Side-chain swaps in a minibinder against the molybdopterin synthase sulfur carrier subunit

Target sequence: MFVNKNIVSSDGCLESERTTGEVSVKLFAGVAELAGVKELRVSVKHFTVSEVRYALGTQLPKVASLLSRSAIAVDGRYATDDEVLCSDSEIAVIPPVSGG

Starting binder sequence: SLSPAERRVLEDAIADMRWFFEKGLRAKDLVEKTGGSESKEAEKLLELLMANLRVDIRLNLGESISEARKQEILAIFEKEFRAAAAQ

Predicted starting complex, target first:
Amino acid sequence: MFVNKNIVSSDGCLESERTTGEVSVKLFAGVAELAGVKELRVSVKHFTVSEVRYALGTQLPKVASLLSRSAIAVDGRYATDDEVLCSDSEIAVIPPVSGG
Amino acid sequence: SLSPAERRVLEDAIADMRWFFEKGLRAKDLVEKTGGSESKEAEKLLELLMANLRVDIRLNLGESISEARKQEILAIFEKEFRAAAAQ
Repeated sequence: MFVNKNIVSSDGCLESERTTGEVSVKLFAGVAELAGVKELRVSVKHFTVSEVRYALGTQLPKVASLLSRSAIAVDGRYATDDEVLCSDSEIAVIPPVSGG
Repeated sequence: SLSPAERRVLEDAIADMRWFFEKGLRAKDLVEKTGGSESKEAEKLLELLMANLRVDIRLNLGESISEARKQEILAIFEKEFRAAAAQ
């Protein structure tokens, strides 16, 4: 269980509130296999991890169940759903895996 | 000696590994302890990257690759991962 809160109050990210934002999302292992792609652009209404999870599950319903059990990494670090993003954040969906 | 296609798949996997090391999940956690399987973050990352490489092999190299060759590629990646973790 990763609790890493990188809440940055001062950043250069201008998230024009309520504009359609896009983020790139990398999918790994079983999530990528179910989705049929290894990355995609996801439209979000807010730049938060929770919104990315929600939008991705809506855009790709077949991954929704696995996504709910997956961790999300931002710029190579595990993030909580509360975490704020930038439009150029590198986002990865990391499903639970076991065994090789 | 890897084919050009096999090398590209392996290089992409190494790039993914470096992305995690450079941005936050440092290999130090992997080196600390593996005997008791208690370094869960490090083991989880290796398992993730190995699973991802298996998907990449299937998608990019298909059925033309033998199981022995697939295992060879995976072993090379694991060696690179462990070398990076010891850094």

The site on the sulfur carrier subunit was largely hydrophobic. In the 87-residue starting binder, helix 1 laid Trp19 and Phe20 across target strand residues including Phe28, Ala92 and Ile94, while helix 2 reached the target's Phe28, Ala29, Ile94 and Val97. All structures and binding outcomes here were computed, and none was checked by experiment. Swaps always name binder residues, and each mutant was built on and compared with the working design, the best so far.

With Phe20Tyr + Ala51Asp in place, the binder was predicted to bind worse. No reliable pose emerged. Phe20 had rested on target Phe28, Ala73 and Ile94, and Ala51 on target Val97, so both swaps brought polar groups to greasy surfaces, where burying them was probably costly.

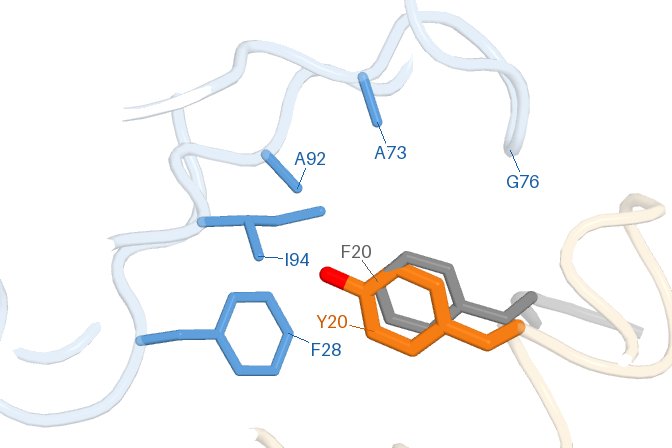
Phe20Tyr near target Phe28, Ala73 and Ile94, with the old side chain gray, the new one orange and target residues blue. These views use one predicted model apiece and draw its polar contacts as dashes; the text follows the consensus of the predictions, so the two can differ.

When Trp19Leu + Glu47Tyr was introduced, predicted binding stayed about the same. The pose shifted, and Leu19 met target Phe28 instead of Glu90 and Ala92. On helix 2, Tyr47 reached target Ser98 and Gly99, where glutamate had made no lasting contact. Gains and losses seemed to cancel, and neither swap was kept.

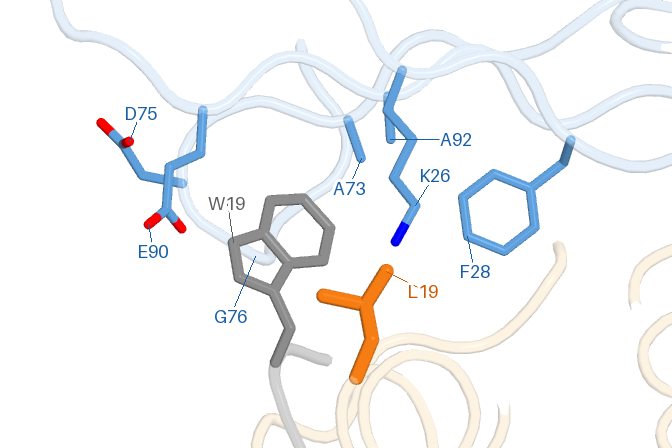
Trp19Leu near target Phe28, Glu90 and Ala92.

Trp19Tyr + Asp56Glu was expected to leave affinity roughly intact. In a shifted pose, Tyr19 gave up target Glu90 and Ala92 but hydrogen-bonded to the backbone of target Gly76. The longer Glu56 formed a salt bridge with target Lys38. These polar contacts brought no net benefit, so the starting binder remained the working design.

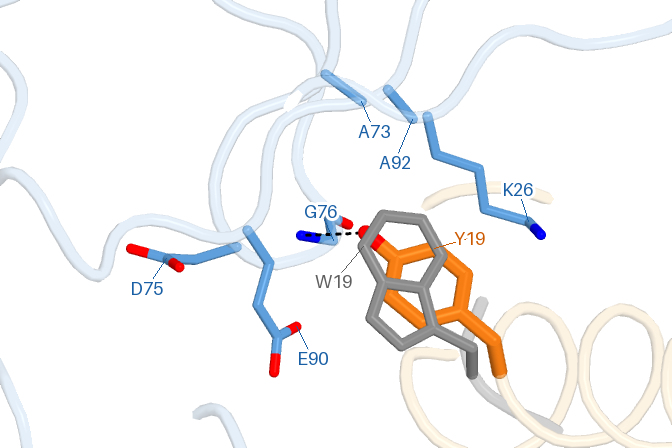
Trp19Tyr near target Gly76, Glu90 and Ala92.

For the Arg26Lys + Ala27Pro + Val55Ala mutant, computed binding strength grew greatly. The binder shifted and engaged the loop following helix 1. Lys26 made a backbone hydrogen bond to target Tyr78 and Pro27 touched target Val97, both from previously idle positions. The binder's Leu25 and Lys28 also settled against Tyr78, while Ala55 kept valine's contact with target Ala29. Proline may have stiffened the loop and alanine eased the fit, but their contributions could not be separated. This became the working design.

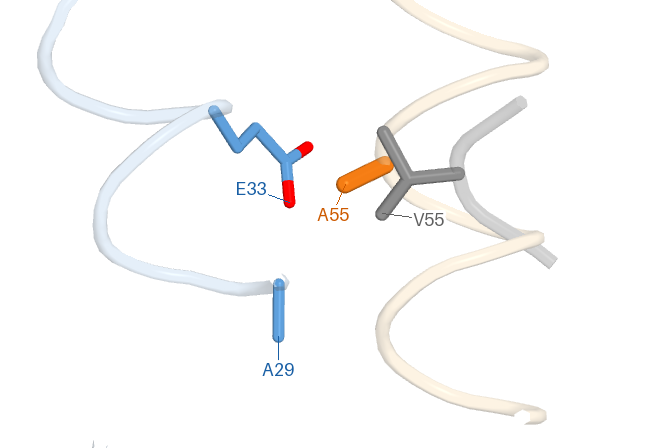
Val55Ala near target Ala29 and Glu33.

With Glu47Asp + Asn52His, predicted affinity fell sharply. The shorter Asp47 only grazed target Val97. His52 kept asparagine's hydrogen bond to the backbone of target Ala29 and added contacts with target Phe28 and Lys38, but the binder's loop lost much of its hold on target Arg77 and Tyr78. The bulkier ring may have disturbed how the binder sat.

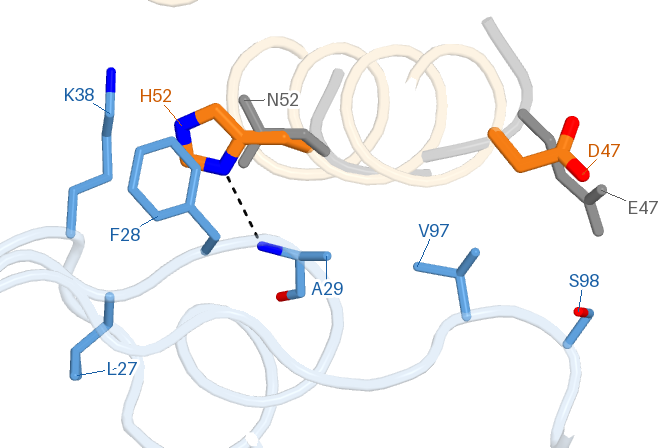
Asn52His + Glu47Asp near target Phe28, Ala29, Lys38 and Val97.

Trp19Phe + Lys28Glu was expected to weaken binding greatly. In the working design, Trp19 covered target Phe28, Glu90 and Ala92 and hydrogen-bonded to Glu90, while binder Lys28 lay against target Ala71 and Tyr78. Neither replacement held a lasting contact. Phenylalanine is smaller than tryptophan and lacks its ring NH, which could explain part of the loss.

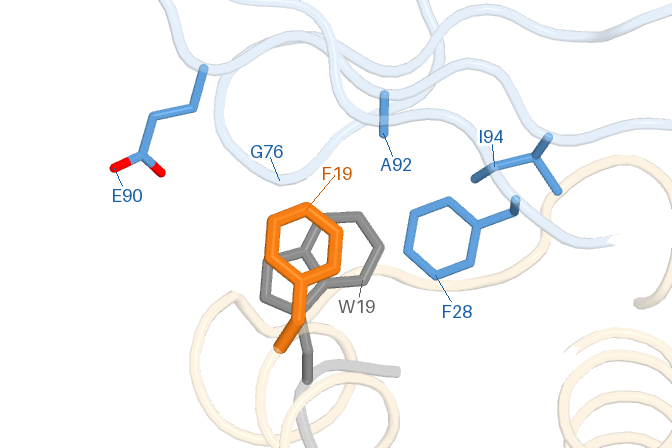
Trp19Phe near target Phe28, Glu90 and Ala92.

With Trp19Lys + Asp56Glu + Ala75Glu in place, the modelled binder bound far worse. It found no dependable pose. Asp56 had by now paired with target Lys38, which glutamate could also do, and binder Ala75 on helix 3 had no steady contact. Replacing the broad tryptophan ring with a flexible charged chain was therefore the likeliest cause.

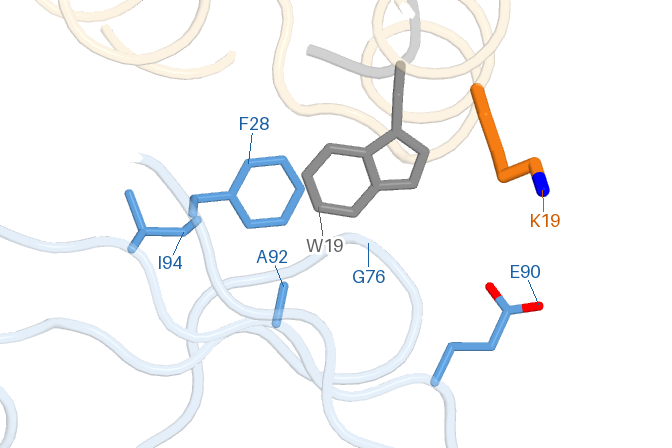
Trp19Lys near target Phe28, Glu90 and Ala92.

When Leu25Phe + Lys44Arg was introduced, predicted binding weakened greatly. Leu25 had nestled against target Gly76, Arg77 and Tyr78, whereas Phe25 just brushed Gly76, and neighboring loop residues let go of Tyr78. On helix 2, Arg44 lost lysine's faint touch on target Val97 and Gly99. A rigid ring apparently fitted the loop's niche less well than leucine.

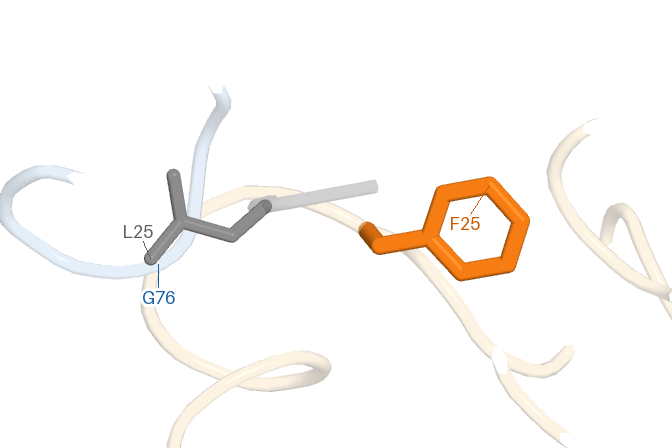
Leu25Phe near target Gly76, with the old binder overlaid on the new pose.

Lys23Gln + Asn52Glu was expected to lower affinity greatly. The binder's placement became uncertain. Lys23 on helix 1 had lain against target Gly76, and Asn52 had hydrogen-bonded to the backbone of target Ala29. Glutamate cannot donate a hydrogen bond as asparagine can, and its charge may have been unwelcome on this nonpolar patch.

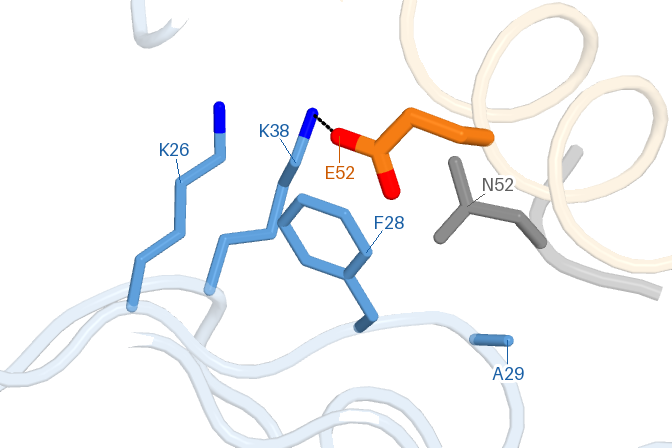
Asn52Glu near target Phe28, Ala29 and Lys38.

For the Trp19Phe + Ala51Phe mutant, computed binding strength shrank drastically. No convincing complex formed. Phenylalanine again removed the donor for target Glu90. Ala51 had only skimmed target Ala29, but a large ring there may have wedged helix 2 away from the surface.

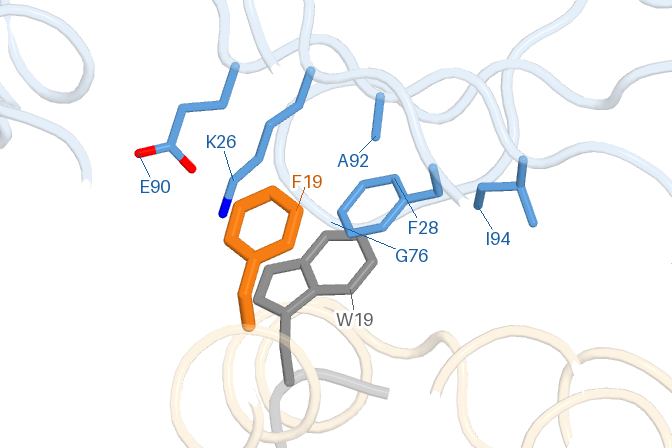
Trp19Phe near target Phe28, Glu90, Ala92 and Ile94.

With Trp19Tyr + Leu25Gly + Glu32Ala, predicted affinity fell steeply. The pose was again unresolved. Glycine removed the side chain lying on target Gly76, Arg77 and Tyr78, while the loop's Glu32 had no steady contact to lose. Tyr19 had been tolerated in the starting binder, so either the loss of leucine dominated or tryptophan mattered more in the newer pose.

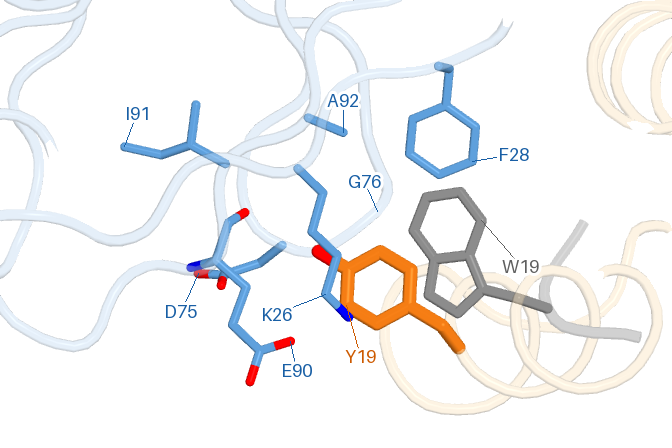
Trp19Tyr near target Phe28, Glu90 and Ala92.

Glu47Arg + Asp56Asn was expected to improve binding. Arg47 lay on target Val97 as glutamate had, and Asn56 stayed against target Lys38 without the salt bridge. The contacts did not explain the gain, though both swaps made the binder less negative, which may have suited a site bordered by target Glu33 and Glu90. This became the working design.

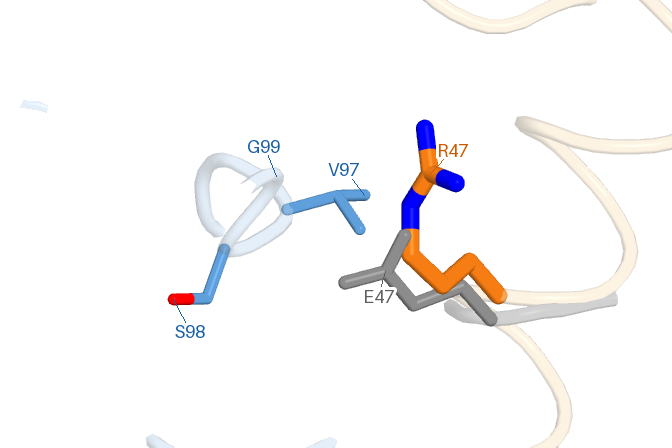
Glu47Arg near target Val97, Ser98 and Gly99.

With Ala55Gly + Leu59Met in place, the binder was predicted to bind far worse. Gly55 lost target Ala29 and barely reached Glu33. Leu59 had covered target Ala32, Glu33 and Gly36, but Met59 kept only Gly36. Binder Asp16 also lost its salt bridge with target Lys26. Thinner packing, and glycine's tendency to loosen a helix, probably both contributed.

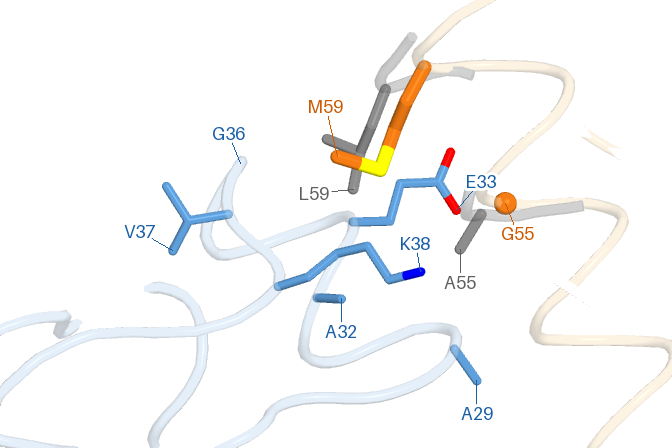
Leu59Met + Ala55Gly near target Ala29, Ala32, Glu33 and Gly36.

When Leu25Gly + Lys26Leu was introduced, modelled binding weakened greatly. Gly25 abandoned target Arg77 and Tyr78, and Leu26 merely brushed Tyr78, without the backbone hydrogen bond. The pose shifted, taking Trp19 off target Phe28 and Arg47 off target Val97. The loop thus seemed to help position both helices.

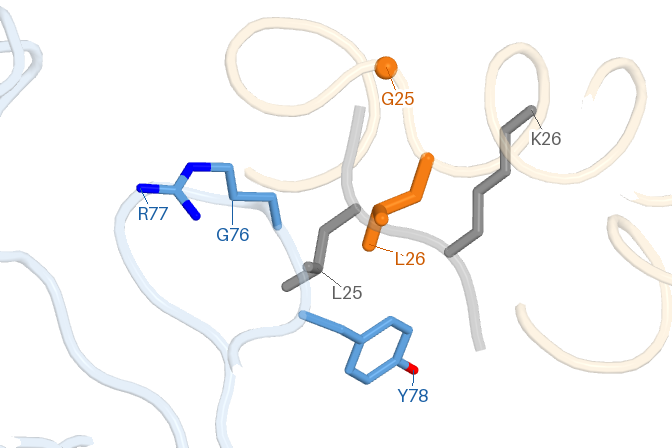
Leu25Gly + Lys26Leu near target Gly76, Arg77 and Tyr78, with the old binder overlaid on the new pose.

Lys23Asp + Arg47Thr + Arg58Asn was expected to lower affinity. Lys23 and Arg58 had formed salt bridges with target Glu90 and Glu33, respectively. In a shifted pose both bridges vanished, as did the Trp19 hydrogen bond to Glu90, although Asn58 hydrogen-bonded to Glu33 and Thr47 still touched target Val97. The result fitted a preference for positive charge opposite these glutamates.

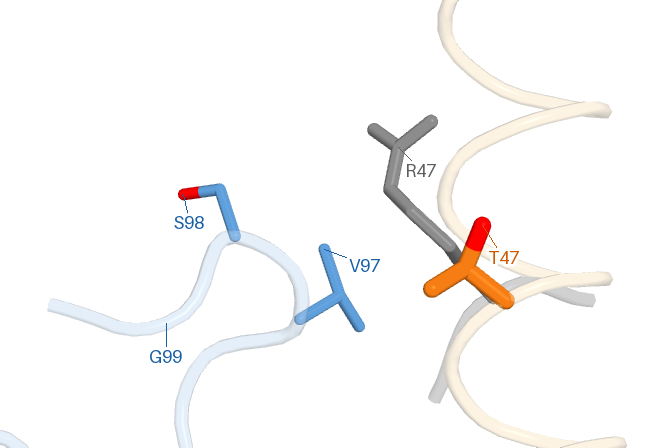
Arg47Thr near target Val97, Ser98 and Gly99.

For the Phe20Lys + Leu48Met mutant, predicted binding strength shrank severely. No trustworthy pose remained. Phe20 had covered target Phe28 and Ile94, and Leu48 had covered target Ile94 and Val97. Methionine is still hydrophobic, so placing lysine's charge in this oily center was probably the greater disturbance.

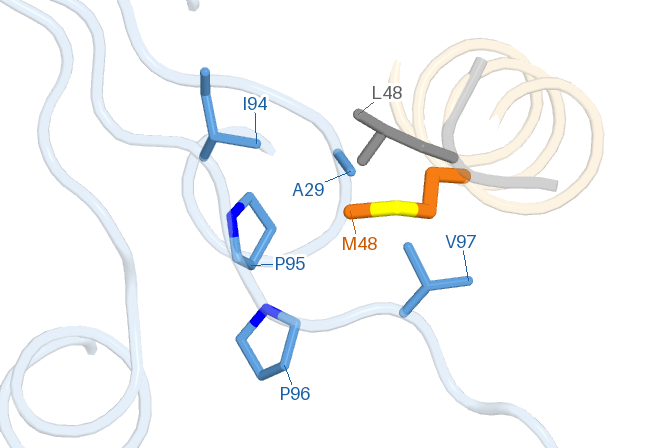
Leu48Met near target Ile94, Pro95 and Val97, with the mutant overlaid on the earlier design's pose.

With Phe20Ile + Lys28Tyr, computed affinity fell sharply. The binder adopted a different pose, in which Ile20 kept target Phe28 but lost Ile94, and Tyr28 lacked even lysine's slight contact with target Ala71. Being hydrophobic seemed insufficient at position 20, where a flat ring could span both partners.

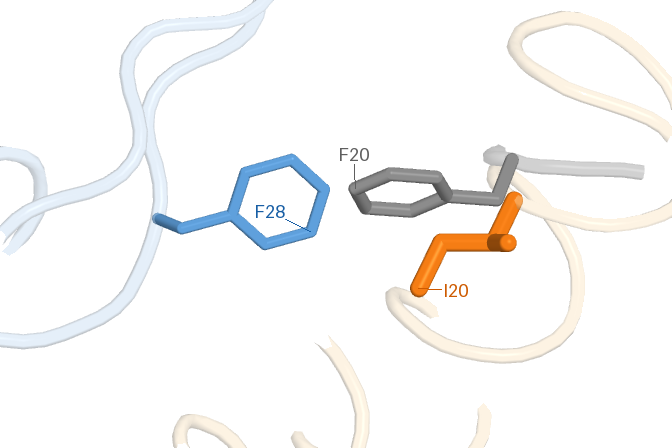
Phe20Ile near target Phe28, with the old binder overlaid on the new pose.

The best design overall carried Arg26Lys + Ala27Pro + Val55Ala + Glu47Arg + Asp56Asn. It was predicted to bind far better than the starting binder, with a confidently modelled interface.

Final binder sequence: SLSPAERRVLEDAIADMRWFFEKGLKPKDLVEKTGGSESKEAEKLLRLLMANLRANIRLNLGESISEARKQEILAIFEKEFRAAAAQ

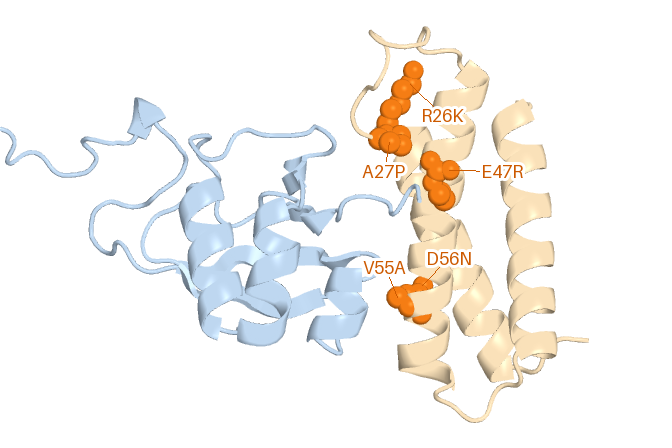
The final complex, with the target pale blue, the binder pale orange and side chains that differ from the start as orange spheres.

Because swaps always came in groups, the lessons for single positions are inferences. The predictions favored a hydrophobic center, with binder Phe20 and Leu48 covering target Phe28, Ile94 and Val97. Beside it, they favored Trp19 donating a hydrogen bond to target Glu90, although the starting binder tolerated other residues there. In the binder's loop, they favored Leu25 against target Arg77 and Tyr78, followed by Lys26, with its backbone bond to Tyr78, and Pro27.

Along helix 2, the preferred pattern was a compact Asn52 bonding to the backbone of target Ala29, small alanines at 51 and 55, and Leu59 over target Ala32, Glu33 and Gly36. At the rim, binder Asp16, Lys23 and Arg58 paired with target Lys26, Glu90 and Glu33, respectively, and Arg47 with Asn56 outdid the original acids. The predictions argued against polar or charged groups in the hydrophobic center, extra bulk at binder positions 25, 51 and 52, glycine at 25 or 55, and removing the positive charges that faced the target's glutamates.